Mutating a minibinder against a helix-turn-helix protein

The target is a helix-turn-helix DNA binding domain protein from Gracegardnervirinae.

Target sequence: MINTRKSPRTFDTRIIEVGDNVKAGAAALDCKTPSPAAAQAAFDDGRCLLDELLTETTWIPDRPAVQKMYRSLEEAVRLMNLAPNNRRVQGAVIEIADRVLGASIRLADRWTA

Starting binder sequence: MRRRYERLEDLKDEARHVLYGGQDPRMQLRDAMFILLKFFKAGLASAEEYRDARRIFDAYADDEDPDDDEIEAAADPLLKRLRPVIRRLERRR

Structure prediction before any mutation:
């Protein structure tokens, strides 16, 4: 749905939600008993939130950074689909997640209200 | 405001868990940074406190395959940034 109405939430609030999902996904892998399914679901939820931001007709702050976050979460989900139980793949996905988390923090800070 | 008070108490509880709950350092890193972001957005941590912590987290997040020593070295200073914020909040009445 193209944005024909004002969003009730601010850009920084929505980016913080992405960050919460990315953090949850990393935590699901970065533990004694990893849950690739839980991680994939959390990363996909974060990706969907970014898709909503990118598909709105309203100007968004720093569209290239948001697009990069989206592509990074796409890659994380793709890797979890291909090799969910591979420990090296899980490690690579955790690194992707931490970079996306850092980007979300910088965007949420930089683009207030 | 009842909603603000309830959210603040939840955030304070999360901060105590990060500081004292025996979490792994990598989890502490992520949680401490995100709690400091939320404190900063709420006006409860100064811009200086927050940006200092962010600088530390950004260096960690850009590192490829950090080892346990590097993770601990990033986590400790983030916790040192979080601790005074929570102490300040607990002293207020």
């Amino acid at each position: 749905m193209i944005n024909t109405r004002k969003s009730p939430r601010t850009f920084d609030t929505r980016i913080i939600e992405v960050g919460d999902n990315v953090k949850a996904g990393a935590a699901a892998l970065d533990c004694k008993t990893p849950s690739p399914a839980a991680a994939q679901a959390a990363f996909d939820d974060g990706r969907c939130l970014l898709d909503e931001l990118l598909t709105e007709t309203t100007w968004i702050p720093d569209r290239p950074a948001v697009q990069k976050m989206y592509r990074s979460l796409e890659e994380a989900v793709r890797l979890m689909n291909l090799a969910p139980n591979n420990r090296r793949v899980q490690g690579a996905v955790i690194e992707i997640a931490d970079r996306v988390l850092g980007a979300s923090i910088r965007l949420a800070d930089r683009w207030t209200a | 405001m009842r909603r603000r008070y309830e959210r603040l108490e939840d955030l304070k509880d999360e901060a105590r868990h990060v500081l004292y709950g025996g979490q792994d350092p990598r989890m502490q890193l992520r949680d401490a940074m995100f709690i400091l972001l939320k404190f900063f957005k709420a006006g409860l941590a100064s811009a200086e406190e927050y940006r200092d912590a962010r600088r530390i987290f950004d260096a960690y997040a850009d590192d490829e395959d950090p080892d346990d020593d590097e993770i601990e070295a990033a986590a400790d200073p983030l916790l040192k940034r979080l601790r005074p914020v929570i102490r300040r909040l607990e002293r207020r009445r």

All structures here are computed, and the effects on binding are estimates drawn from them, untested by experiment.

1. The binder takes the mutations Lys38 to His, Arg54 to Trp and Asp62 to Tyr. Lys38 forms a salt bridge with target Asp20, Arg54 pairs with target Asp109 while resting on Ile105 and Arg106, and Asp62 grazes target Arg99. The variant is predicted to engage the target far less strongly than the starting binder, which remains the working design. No reliable pose emerges, perhaps because neither tryptophan nor a mostly neutral histidine can replace a positive charge facing aspartate.

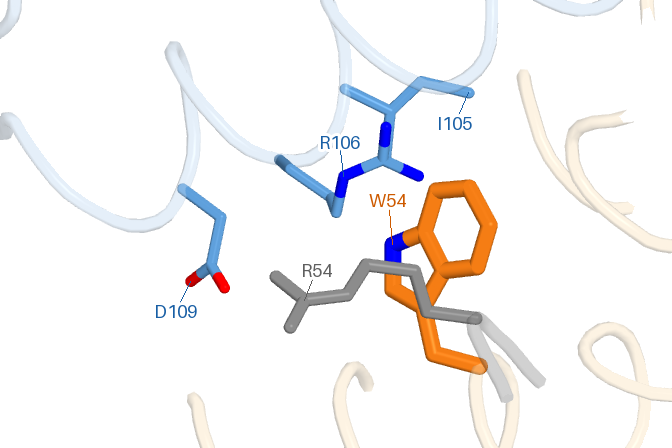
Arg54 to Trp beside target Ile105, Arg106 and Asp109, with the old side chain gray, the new one orange and the target's residues blue. In every panel, a dashed line is a polar contact in that particular model; the text follows the consensus of the predictions, so the two can differ.

2. Leu8 changes to Pro, Arg26 to Leu and Ile35 to Val. Only Arg26 has a steady contact, a salt bridge with target Asp30. There is reason to expect much weaker binding, and the working design stands. The model cannot place this variant with confidence. Leucine gives up the charge pair, and proline may also disrupt the binder's first helix.

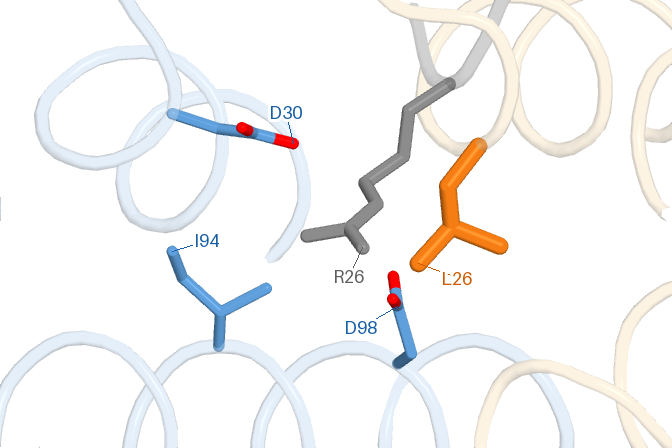
Arg26 to Leu near target Asp30, Ile94 and Asp98.

3. The mutations are Phe34 to Tyr, Arg51 to Met and Asp65 to Asn. Phe34 lies against target Ile16, Gly19, Asp20, Lys23, Leu101 and Ile105. Arg51 has no lasting contact, and Asp65 hydrogen-bonds through its backbone to target Glu95, a like charge. Together they sharply reduce predicted affinity and are dropped. The pose is uncertain, but tyrosine's hydroxyl may fit poorly on a largely nonpolar patch.

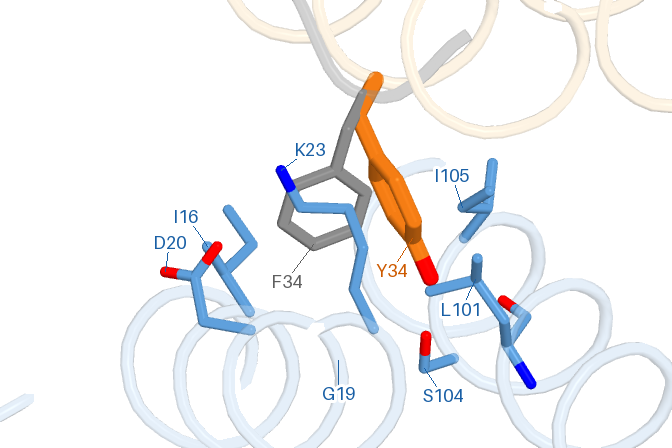
Phe34 to Tyr among target Ile16, Gly19, Leu101 and Ile105.

4. This variant combines Gly22 to Thr, Met27 to Arg, Asp31 to Trp and Ala73 to Pro. Met27 brushes target Asp30, Asp31 pairs with target Lys23, and the others make no steady contact. The modeled interface is far more stable, and the variant becomes the working design with all four mutations. In a shifted pose, Arg27 bridges target Asp30 and Asp98 and lies on Ile94, Trp31 covers target Lys23 and Ala27, and Thr22 hydrogen-bonds to target Asp30. Pro73 stays off the interface. A cation between two acids and a broad ring over the aliphatic part of a lysine plausibly outweigh the lost salt bridge, though no mutation can be credited alone.

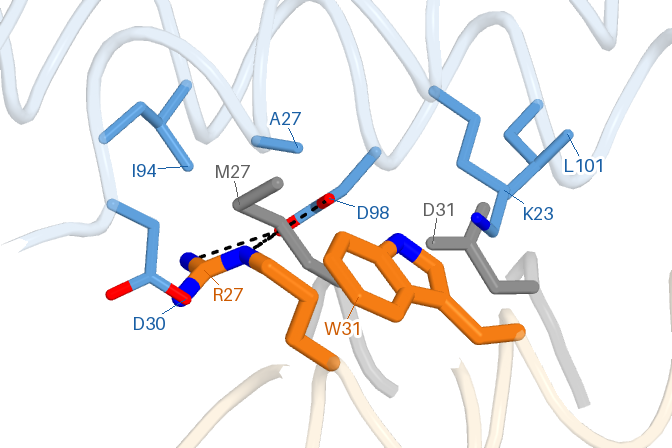
Met27 to Arg and Asp31 to Trp with target Lys23, Ala27, Asp30, Ile94 and Asp98.

5. Arg27 becomes Leu, Phe34 becomes Ile and Leu37 becomes Ala. Arg27 pairs with target Asp30 and Asp98, Phe34 fills the patch around target Leu101 and Ile105, and Leu37 also leans on that isoleucine. The model expects greatly diminished binding, so the working design is kept. No dependable pose is found, possibly because the variant both loses a charge and shrinks the nonpolar center of the interface.

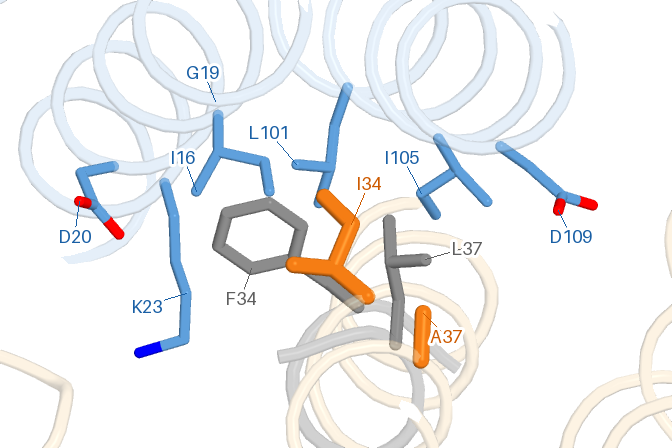
Phe34 to Ile and Leu37 to Ala near target Ile16, Leu101 and Ile105.

6. Next come Asp24 to Asn, Arg27 to Asn, Trp31 to Gln and Phe34 to Lys. Asp24 has no steady partner, Arg27 sits between target Asp30 and Asp98, Trp31 covers target Lys23 and Ala27, and Phe34 occupies the nonpolar patch. With these applied, predicted binding falls steeply, and none is retained. The variant has no trustworthy pose. Asparagine cannot form arginine's salt bridges, and lysine would put a charge against target Leu101 and Ile105.

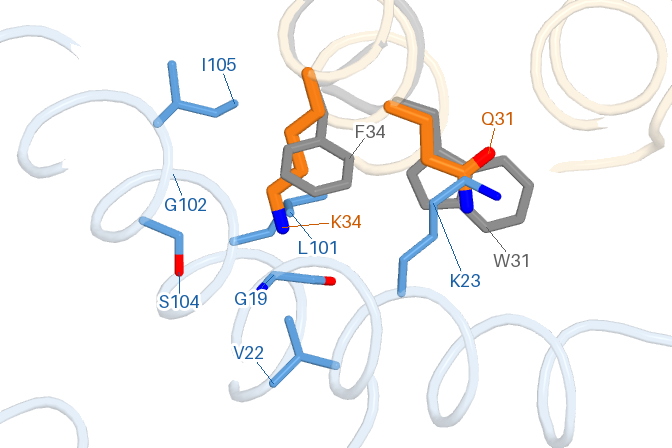
Phe34 to Lys and Trp31 to Gln near target Lys23, Leu101 and Ile105.

7. The mutations are Lys38 to Asn, Tyr50 to Gln and Glu64 to Lys. Lys38 pairs with target Asp20 and rests on Ile16, Tyr50 hydrogen-bonds to target Asp109, and Glu64 skims target Lys68 and Arg106. The variant is computed to engage the target far less strongly than the working design and is set aside. The pose shifts: Asn38 and Lys64 only graze the target, Gln50 loses contact, and Thr22 lets go of target Asp30. New salt bridges from Glu14 to target Lys23 and Asp69 to target Lys68 apparently cannot make up for the shorter side chains at positions 38 and 50.

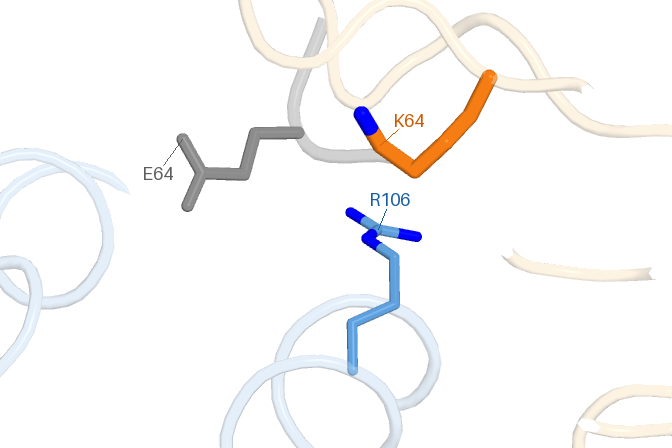
Glu64 to Lys beside target Arg106.

8. Val18 changes to Leu, Arg30 to Lys and Phe34 to Ile. Val18 brushes target Lys23, Arg30 rests on target Asp98, and Phe34 spans the patch from target Ile16 to Ile105. There is reason to expect much weaker binding, and the working design is unchanged. No pose is well defined. Although the exchanges look conservative, a branched isoleucine probably cannot cover the same surface as a flat ring.

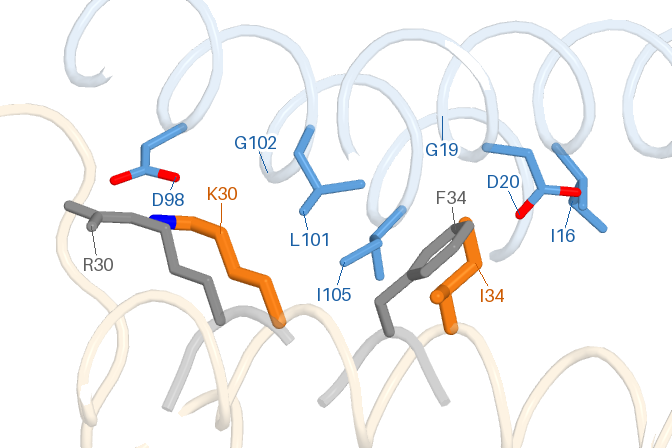
Phe34 to Ile and Arg30 to Lys near target Ile16, Asp98, Leu101 and Ile105.

9. This variant carries Thr22 to Ser, Trp31 to Asn, Asp62 to Glu and Pro66 to Ala. Thr22 hydrogen-bonds to target Asp30, Trp31 covers target Lys23 and Ala27, Asp62 has a backbone hydrogen bond to target Arg106, and Pro66 grazes target Arg99. The combination reduces predicted affinity and is not kept. Asn31 still meets target Lys23 but not Ala27, Glu62 only skims target Arg106, and Ser22 and Ala66 have no steady contact. Several modest losses probably add up.

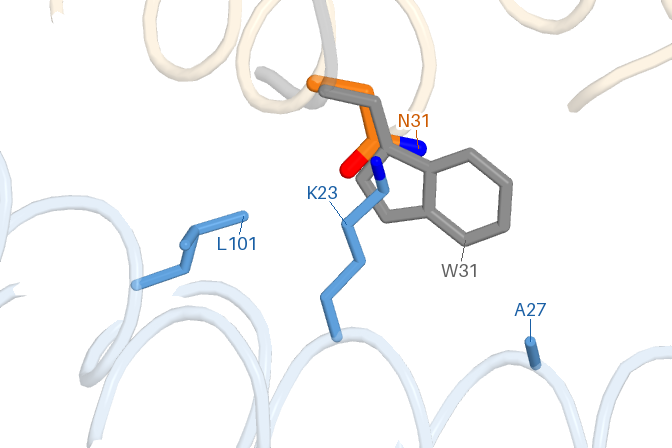
Trp31 to Asn with target Lys23, Ala27 and Leu101.

10. Leu37 becomes Ile, Tyr50 becomes Gln and Arg54 becomes Tyr. Leu37 leans on target Ile105, while Tyr50 and Arg54 hold target Asp109 by a hydrogen bond and a salt bridge. The modeled interface is far less stable, and the working design stays. In a shifted pose, Ile37 reaches target Ile16 and Ala108 as well, but Gln50 and Tyr54 lose touch with the target. The extra packing seems a poor trade for the polar bonds to that aspartate.

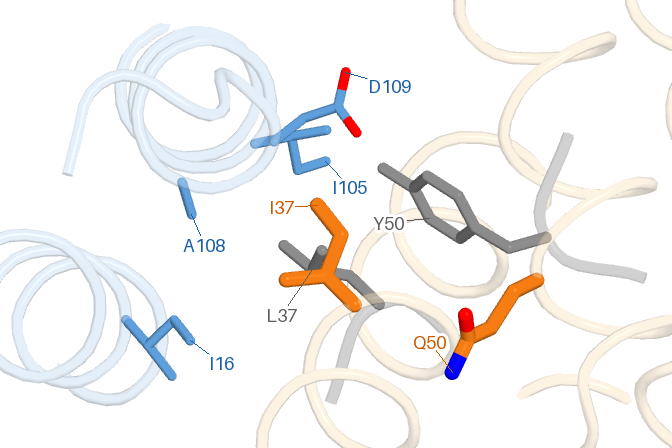
Leu37 to Ile and Tyr50 to Gln near target Ile16, Ile105, Ala108 and Asp109.

11. The mutations are Glu9 to Arg, Arg30 to His and Ala45 to Ile. Only Arg30 has a steady contact, against target Asp98. The model expects improved binding, and all three pass into the working design. His30 lies on target Asp98 and hydrogen-bonds to its backbone, while Arg9 and Ile45 stay off the interface. Arg26 gains contact with target Asp98 and Phe57 with target Gly102, though Arg27 loses its salt bridge to target Asp30, and His17 and Lys41 lose hydrogen bonds to target Lys23 and Thr112. The compact histidine may let its neighbors settle closer.

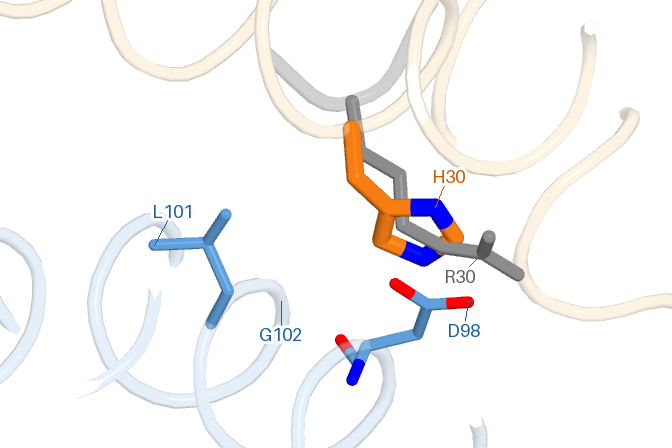
Arg30 to His with target Asp98, Leu101 and Gly102.

12. Val18 changes to Lys, Phe34 to Tyr, Ala61 to Ile and Asp62 to Gly. Val18 grazes target Lys23, Phe34 fills its nonpolar patch, Ala61 brushes target Arg106, and Asp62 now forms a salt bridge with that arginine. With these applied, predicted binding drops sharply, and the variant is discarded. It has no credible pose. Tyrosine at position 34 is again suspect, but glycine also removes a charge pair and may loosen the helix.

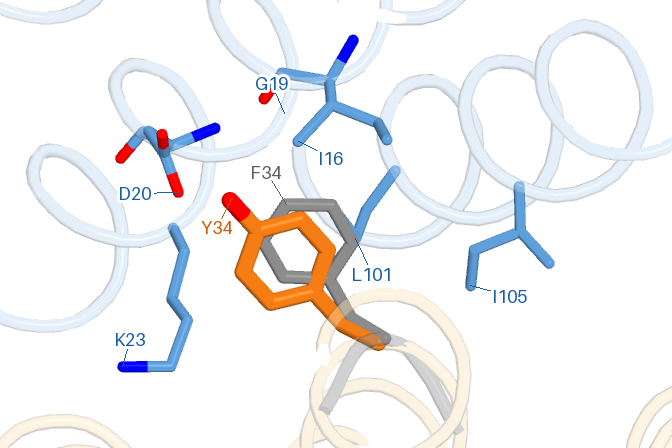
Phe34 to Tyr among target Ile16, Lys23, Leu101 and Ile105.

13. This variant combines Thr22 to Glu, Lys38 to Tyr, Asp58 to Glu and Ala61 to Gln. Thr22 hydrogen-bonds to target Asp30, Lys38 pairs with target Asp20, and the others only skim target Arg106. It is predicted to engage the target far less strongly than the working design, which is retained. The model settles on no pose. Glu22 might repel target Asp30, and tyrosine offers target Asp20 no countercharge.

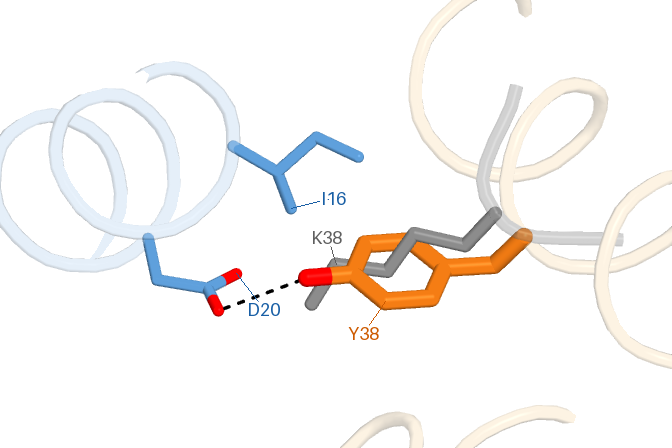
Lys38 to Tyr beside target Ile16 and Asp20.

14. Met1 becomes Asp, His30 returns to Arg and Glu72 becomes Gln. Only His30 steadily touches the target, lying on Asp98 and bonding to its backbone. There is reason to expect weaker binding, so the working design keeps its histidine. Arg30 makes the same contacts, so the backbone bond does not explain the difference. Arg27 regains its salt bridge to target Asp30 but leaves Ile94, while Arg26 and Phe57 withdraw from target Asp98 and Gly102. This partial reversal of variant 11 suggests that histidine helps through the packing around it, although both comparisons include other mutations.

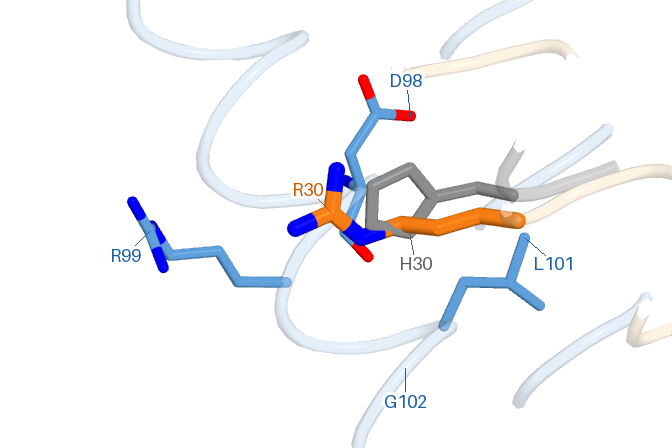
His30 to Arg with target Asp98, Arg99, Leu101 and Gly102.

15. The mutations are Phe34 to Pro, Phe40 to Ile and Lys41 to Phe. Phe34 covers the nonpolar patch and Phe40 grazes target Thr112. Lys41 pairs with target Asp12, rests on Ile16 and Thr112, and hydrogen-bonds to the backbone of Ala108. The substitutions greatly reduce predicted affinity and are dropped. No reliable pose remains. Proline likely distorts the main binding helix, and phenylalanine cannot make lysine's polar bonds.

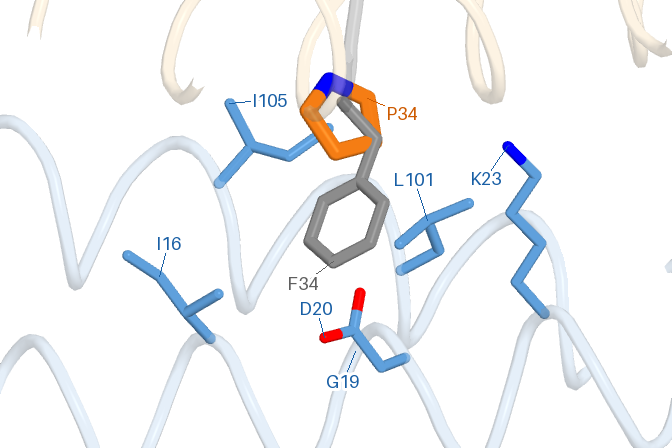
Phe34 to Pro among target Ile16, Gly19, Leu101 and Ile105.

16. Arg27 changes to Lys, Lys38 to Arg and Phe40 to Thr. Arg27 lies across target Asp30, Ile94 and Asp98 and pairs with the last, Lys38 pairs with target Asp20, and Phe40 brushes target Thr112. The modeled interface is far less stable, and the working design stands. Arg38 keeps the salt bridge and adds contact with target Ile16, but Lys27 reaches only target Asp30, and Thr40 has no steady contact. Thr22 and His30 also lose their hydrogen bonds. Charge alone seems insufficient at position 27, where arginine's length and broad tip may matter.

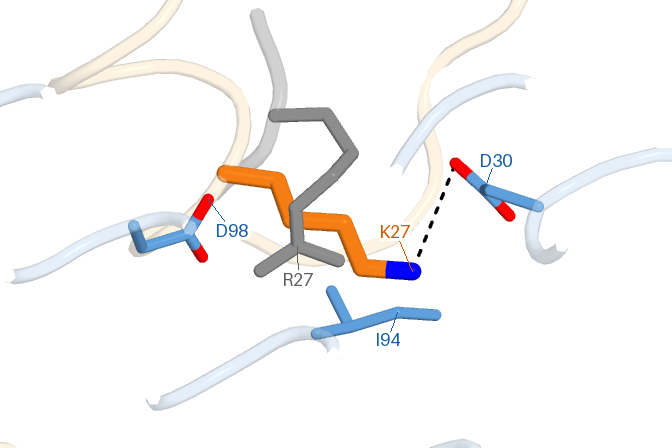
Arg27 to Lys with target Asp30, Ile94 and Asp98.

17. This variant carries Glu14 to Gln, Phe34 to Ala, Phe40 to Leu and Ala61 to Gln. Glu14 pairs with target Lys23 but sits near the like charge of Asp20, Phe34 fills its patch, and Phe40 and Ala61 graze target Thr112 and Arg106, respectively. The model expects greatly diminished binding, and the mutations are not adopted. The pose is undetermined. Alanine would leave the patch largely bare, probably costing more than any relief of repulsion could repay.

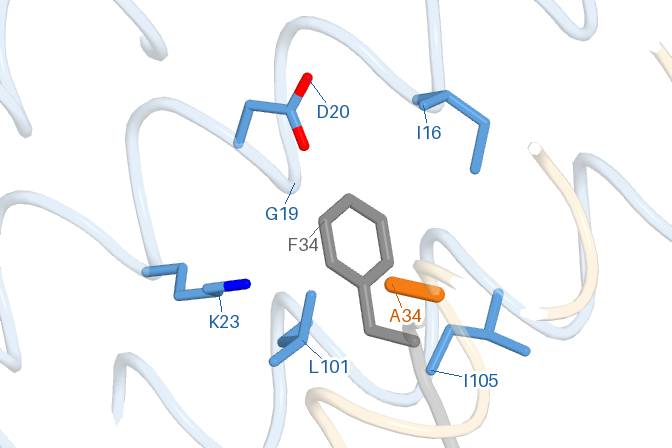
Phe34 to Ala among target Ile16, Gly19, Leu101 and Ile105.

The best design overall is variant 11, which carries Glu9 to Arg, Gly22 to Thr, Met27 to Arg, Arg30 to His, Asp31 to Trp, Ala45 to Ile and Ala73 to Pro. Its interface is modeled with confidence, and it is predicted to bind far better than the starting binder.

Final binder sequence: MRRRYERLRDLKDEARHVLYGTQDPRRQLHWAMFILLKFFKAGLISAEEYRDARRIFDAYADDEDPDDDEIEPAADPLLKRLRPVIRRLERRR

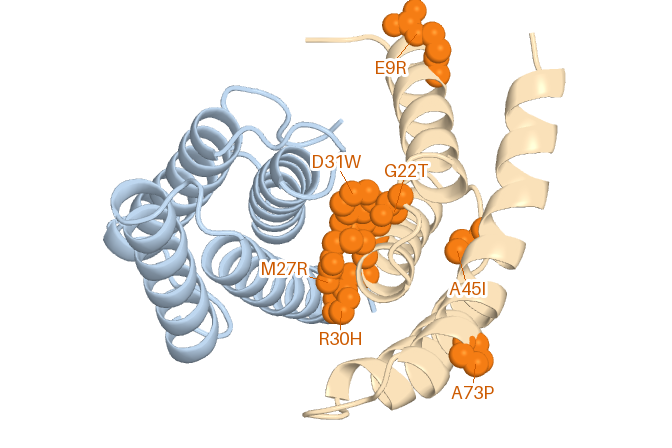
The final complex, with the target pale blue, the binder pale orange and the side chains that differ from the start shown as orange spheres.

The predictions favor a nonpolar center ringed by well-matched polar side chains. Phe34 covers the patch formed by target Ile16, Gly19, Leu101 and Ile105, supported by Met33, Leu37 and Phe57, while Trp31 extends the packing over target Lys23, Ala26 and Ala27. Every variant that replaces Phe34 loses a reliable pose, though each has other mutations too.

Around this center, the models favor long cations facing the target's aspartates: Arg27 for Asp98, Lys38 for Asp20, Lys41 for Asp12 and Arg54 for Asp109. Among the binder's neutral side chains, Tyr50 and Thr22 hydrogen-bond to target Asp109 and Asp30, and histidine appears preferable to arginine at position 30. Binder Glu14 and Asp62 answer target Lys23 and Arg106.

Since mutations always come in groups, the cautions are inferences. The predictions argue against shrinking Phe34 or Trp31 or making them more polar, removing the charges that face the aspartates, shortening Tyr50, putting proline in the main binding helix, and treating lysine as an equivalent of Arg27.